# Minibinder designs against a bacterial Lon N-terminal domain-containing protein

Target: MEKLNIPVLPIQNLVFFPKTAVPLNIENPTVIKMIKDCVEFDSPIGLSLMEGFGLFVSDVPREICGIGMPIILEETPTQLKVIINGTGKVRLGAVVQNFPYPVYEAELIEEIEEKLSLEDPKVEKLRAIFVSWLDNSILNETEREQLLNGLTTIDHIVDYISMFIIQDVELRQLILKTDSLSERIQMLSLLINEANPFAEDLMVAQVFKEYEALEKTAEIAH

Starting binder: SNDGVRIWFSSSGGGPVNPEVQNLFLFLVTFIVRSIEQGASDDELEELLERQQEQLPPKFTEEEREQQREVSRLIMRAYRRRR

All structures and mutation effects described here were computationally predicted, not measured.

## The binder's strand and its flanking contacts

Trp8→Tyr/Arg34→Phe outperformed the starting binder in silico and became the parent for subsequent designs. Just past the binder's strand, Tyr8 kept the backbone hydrogen bonding to target Pro23 and packed against Leu24 and Asn25 instead of Leu73. On the binder's first helix, position 34 traded a hydrogen bond to target Asn85 for packing against Gln146, Leu147 and Gly150. Burying that ring may have helped, but neither mutation was tested alone.

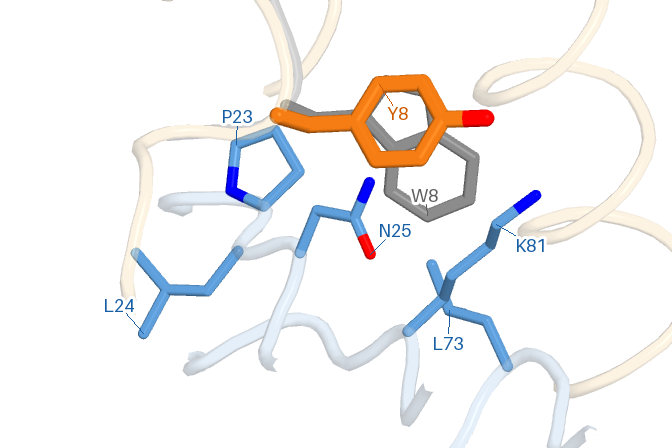
Trp8→Tyr near target Pro23, Leu24 and Asn25, with the old side chain gray, the new one orange and target residues blue. Each close-up shows one of several predicted models, with close polar atoms joined by dashes; some don't hold up in repeat predictions, and the text doesn't count them.

Ser10→Glu/Gln55→Asn left predicted binding unchanged and was not kept. Binder loop position 10 had no steady contact either way, and the shorter amide at 55, on the second helix, still reached target Ile138.

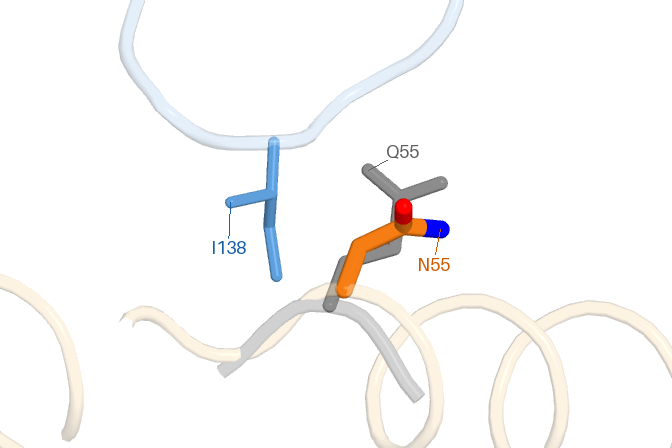
Gln55→Asn beside target Ile138.

Asp3→Gln/Gly4→Asn/Gln52→Leu scored level with the parent, which stayed in place. The binder's N-terminal loop lost its backbone hydrogen bonds to target Asn28, while Leu52 added target Glu143 to its packing on Ile138. Loss and gain may have cancelled.

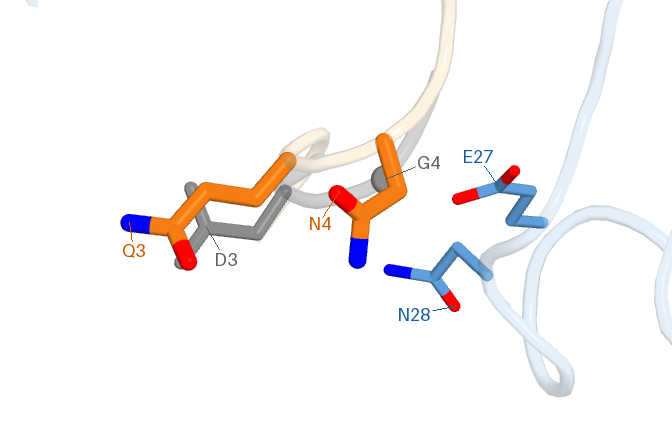
Asp3→Gln/Gly4→Asn beside target Glu27 and Asn28.

Asp3→Asn/Gln55→Asn also made no difference in the prediction. Binder Asn3, now uncharged, hydrogen-bonded to target Asp59, but binder Ser1 and Asn2 let go of that residue. Asn55 again rested on target Ile138.

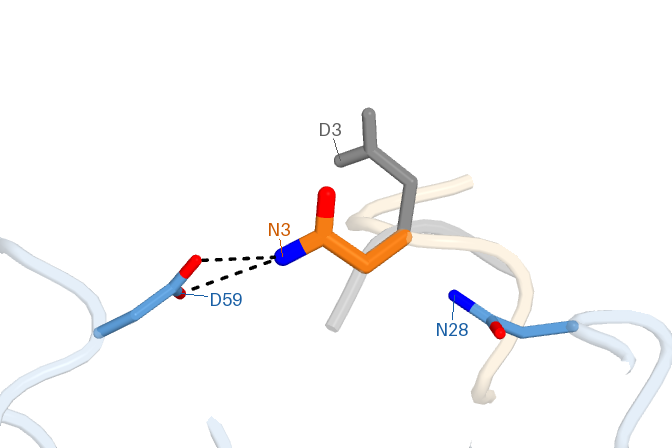
Asp3→Asn with target Asn28 and Asp59.

With Arg6→Phe/Val29→Gln/Phe34→Leu, the modelled interface held steady. Binder position 6 lost a salt bridge to target Glu27 but kept its backbone pairing with Asn25, which needs no particular side chain. Binder Gln29 still packed on target Pro23, and Leu34 shifted to target Lys19. The parent was retained.

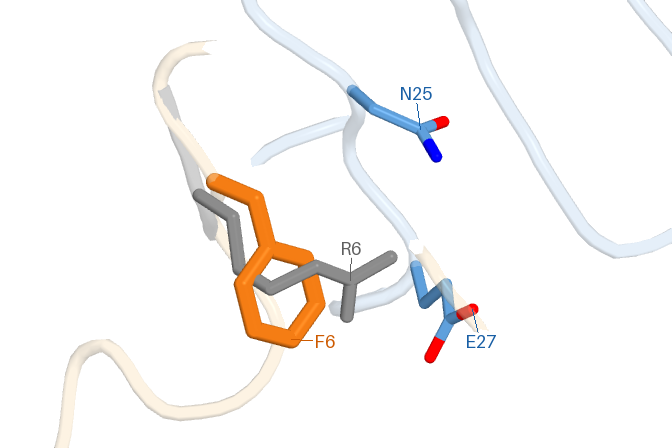
Arg6→Phe beside target Asn25 and Glu27.

## The hydrophobic pocket and its rim

Arg6→Lys/Phe27→Tyr neither outperformed nor underperformed the parent in silico. On the binder's first helix, Phe27 had sat among target Trp133, Leu134, Leu139, Leu147 and Phe164. Tyrosine stayed in this pocket, reaching target Phe130 and Tyr160 and hydrogen-bonding to the Leu147 backbone, but leaving Leu134, Ser137 and Leu139. Binder Lys6 did not preserve the salt bridge.

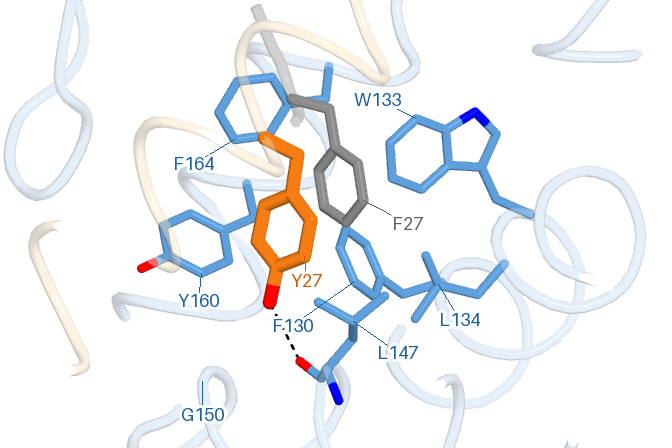
Phe27→Tyr among target Phe130, Trp133, Leu147, Tyr160 and Phe164.

Phe27→Tyr/Arg77→Asn/Tyr79→Phe likewise tied with the parent, so neither design was adopted. Binder Tyr27 made the same hydrogen bond, which perhaps only repaid the cost of burying a hydroxyl. On the third helix, position 77 lost a marginal contact, and Phe79 still packed on target Ile71 without the hydrogen bond to Asn85.

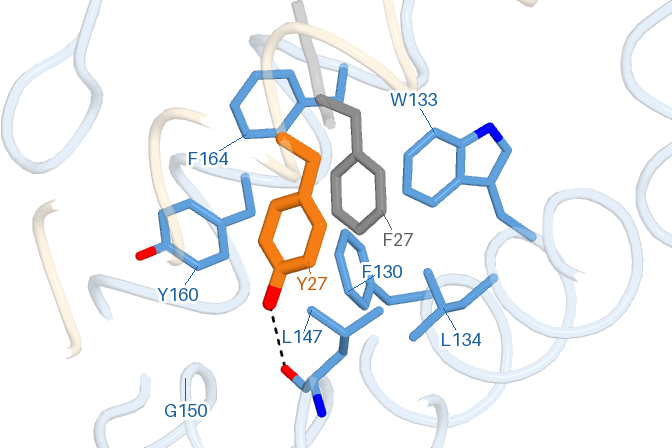
Phe27→Tyr with target Trp133, Leu134, Leu147 and Phe164.

Predicted binding was unchanged by Asp3→Asn/Asn23→Ser, and the parent stood. Binder Ser23, on the first helix, kept a hydrogen bond to target Arg172, added one to Gln167 and packed on Phe164. Asn3 still bonded to target Asn28, but binder Asn2 lost its hydrogen bonds.

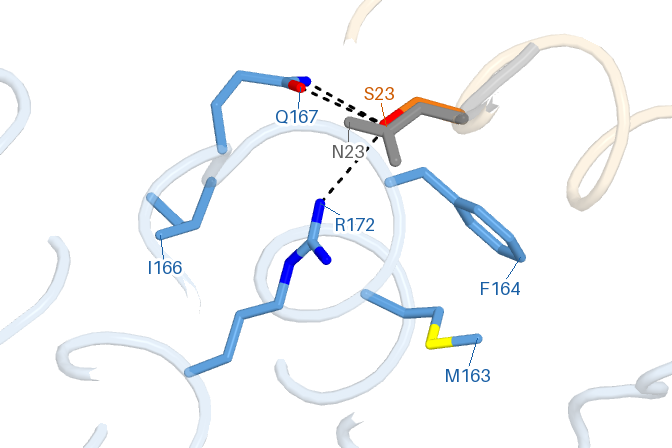
Asn23→Ser near target Phe164, Gln167 and Arg172.

## Around target Pro23 and Phe164

Tyr8→Leu/Gln55→Asn/Glu64→Gln came out ahead in the prediction and became the new parent. Binder Leu8 matched tyrosine's contacts with target Pro23, Leu24, Asn25 and Lys81, so that site needed no aromatic ring. Asn55 stayed on target Ile138, and position 64, on the third helix, had no steady partner before or after. The contacts did not explain the gain, and no mutation was isolated.

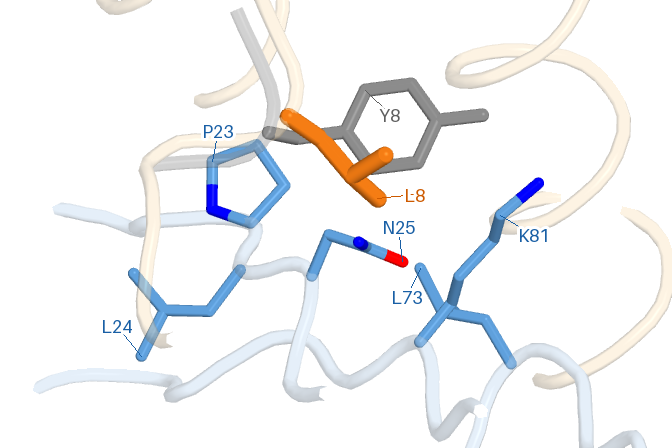
Tyr8→Leu against target Pro23, Leu24, Asn25 and Lys81.

Asn23→His/Phe34→His/Tyr79→Phe scored on a par with this parent and was set aside. Binder His23 exchanged the hydrogen bond to target Arg172 for packing on Phe164 and Gln167. His34 only grazed target Leu147 and Gly150, and Phe79 again lost the bond to Asn85. Evidently the model could do without close packing at 34 here.

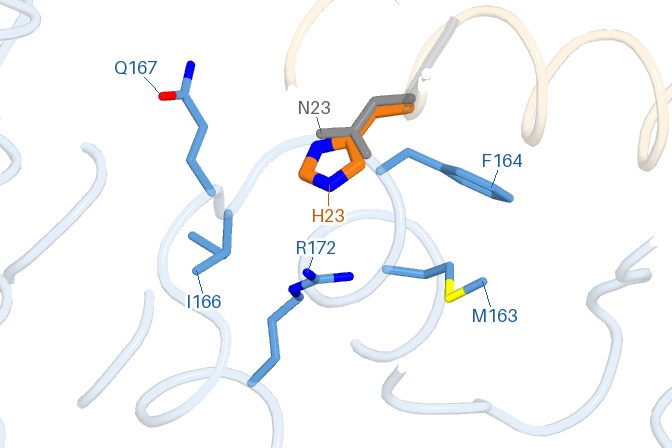
Asn23→His near target Phe164, Gln167 and Arg172.

Leu8→His/Leu26→Val/Glu37→Leu fell far below the parent in the prediction and was dropped. No reliable bound arrangement emerged, so new contacts could not be read. In the parent, Leu8 had packed around target Pro23, Leu26 had brushed Ala21, Pro23, Met163 and Phe164, and Glu37 had hydrogen-bonded to Asn85. A more polar residue at 8, a β-branched one in the first helix or the loss of the carboxylate could each have contributed.

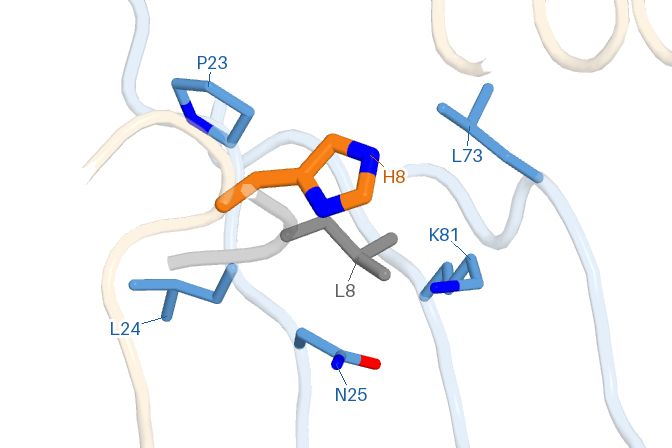
The site of Leu8→His, with target Pro23, Leu24, Asn25 and Lys81.

Asp3→Asn/Asn23→Ser, repeated on the newer parent, again left the modelled interface no better or worse. Binder Ser23 once more added target Phe164 and Gln167 to its contact with Arg172, and Asn3 still held target Asn28. The extra contacts brought no net gain, and the parent remained.

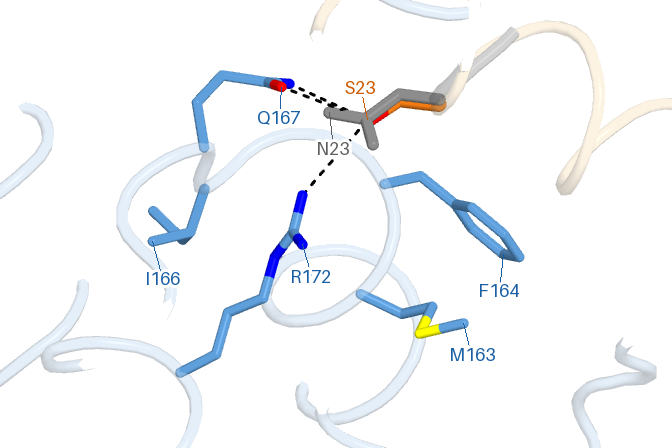
Asn23→Ser with target Phe164, Gln167 and Arg172.

## The binder's N terminus and helical face

Asn2→Val/Leu28→Ile drew level in the prediction and was not retained. Binder Val2 packed on target Leu9 and Pro10 in place of hydrogen bonding to Pro10 and Asp59, suggesting that either chemistry served there. Ile28, on the first helix, covered target Ile138 as leucine had.

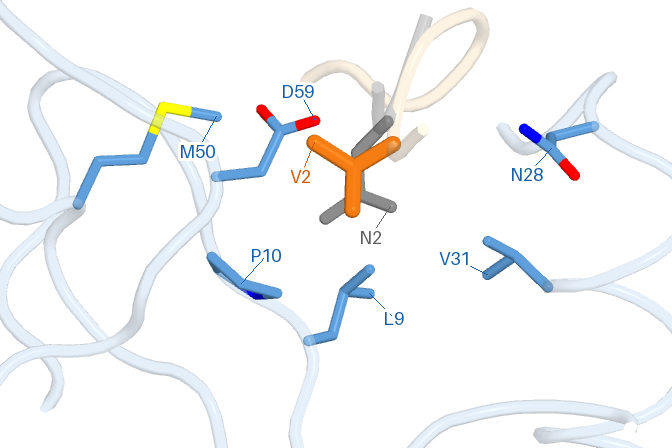
Asn2→Val near target Leu9, Pro10 and Asp59.

Phe34→Leu/Glu37→Asp did not shift predicted binding or replace the parent. Binder Leu34 kept only target Leu147, and the shorter Asp37 scarcely reached target Asn85. New hydrogen bonds from binder Ser35 and Gln38 to target Gln146 may have compensated.

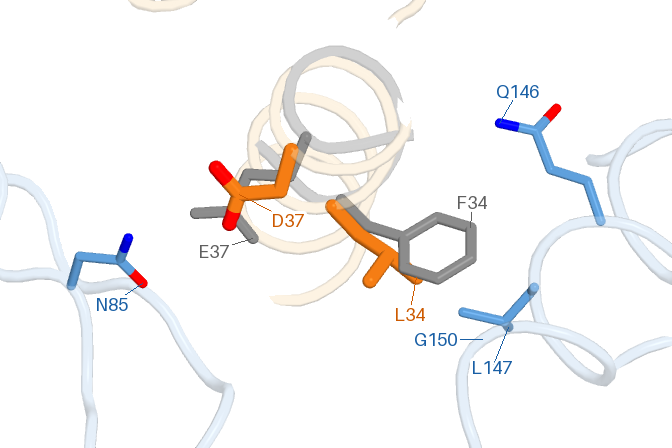
Phe34→Leu/Glu37→Asp with target Asn85, Gln146, Leu147 and Gly150.

Arg6→Glu/Phe31→Lys/Leu48→Trp scored about the same as the parent, which was kept. Binder Glu6 preserved the backbone pairing with target Asn25. Lys31 left target Leu139 and Glu143 but still packed on Leu147, hydrogen-bonding to the backbone there and at Asn149. Trp48, on the second helix, hydrogen-bonded to target Glu143 and covered Gln146 and Leu147, possibly making up for the lost phenyl ring.

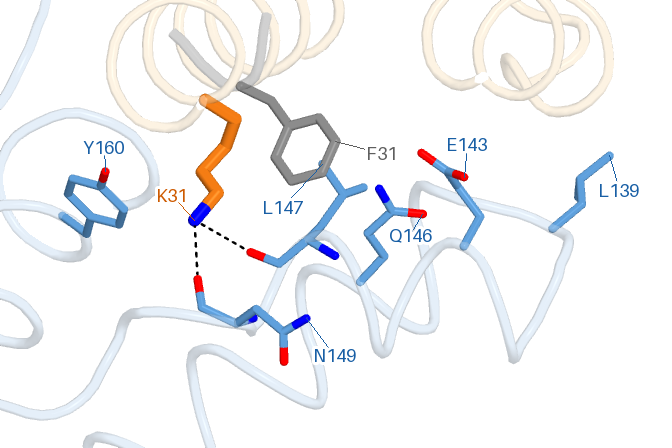
Phe31→Lys near target Leu139, Glu143, Leu147 and Asn149.

Leu28→Ala/Leu56→Lys/Leu74→Val underperformed in silico and was discarded. Binder Ala28 hardly reached target Ile138, and Asn55 lost it too, although Lys56, in a loop, now lay against it. Val74 kept its packing on target Leu73 and Glu74. Poorer nonpolar cover of Ile138 was a plausible cause, as was weaker packing within the binder after three leucines were removed.

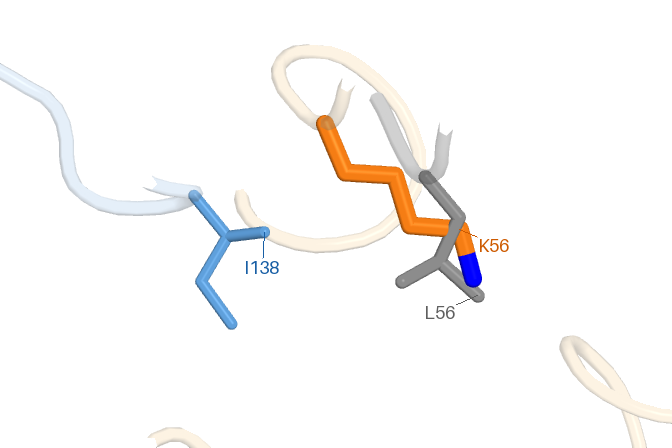
Leu56→Lys beside target Ile138.

For Asn2→Gln/Ile7→Val/Arg51→Gln, predicted binding was unchanged, and the parent stayed. Binder Gln2 moved from target Leu9, Pro10 and Asp59 to Met50, while position 7 touched the target only lightly either way. On the second helix, Gln51 replaced a salt bridge to target Glu143 with a hydrogen bond to Asn140, so that ion pair appeared dispensable.

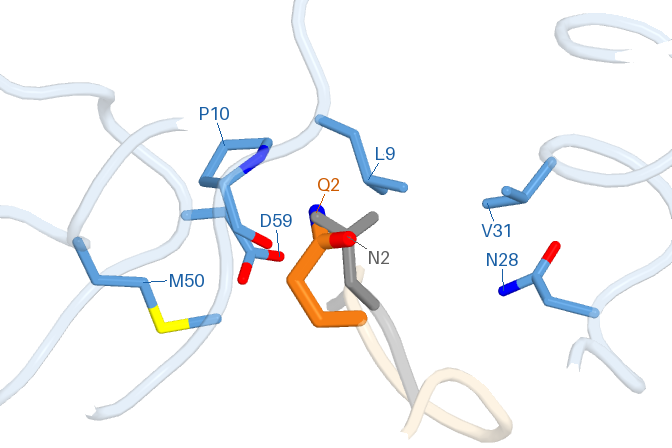
Asn2→Gln near target Leu9, Pro10, Met50 and Asp59.

## The whole interface

The best design carried Trp8→Leu/Arg34→Phe/Gln55→Asn/Glu64→Gln relative to the start, and scored above it with a confidently predicted interface.

Final binder: SNDGVRILFSSSGGGPVNPEVQNLFLFLVTFIVFSIEQGASDDELEELLERQQENLPPKFTEEQREQQREVSRLIMRAYRRRR

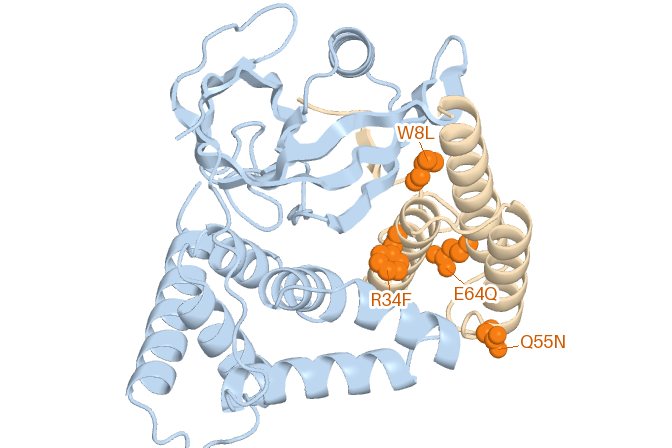
The final complex, with the target pale blue, the binder pale orange and side chains that differ from the start as orange spheres.

The predictions favored a binder that paired its backbone with target Pro23, Asn25 and Glu27 and laid a largely nonpolar helix alongside. Position 6 accepted either charge or an aromatic ring, while position 8 did best in a design carrying leucine. Val5 against target Leu9, Ile26 and Val31, and Thr30 against Ala21, Tyr160 and Phe164, were persistent contacts, though never varied.

On the first helix, phenylalanine or tyrosine at 27 suited the pocket formed by target Trp133, Leu147 and Phe164. Leucine or isoleucine at 28 covered target Ile138. Phe31 and Phe34 covered target Leu147, although both proved replaceable alongside other changes. The third helix added nonpolar packing on target Ile71 and Leu73 through positions 74, 75 and 79.

Extra hydrogen bonds at 3, 23 and 27 brought no net predicted benefit, and the salt bridges at 6 and 51 appeared optional. The predictions argued against stripping leucines from 28, 56 and 74 together and, most strongly, against combining histidine at 8, valine at 26 and leucine at 37.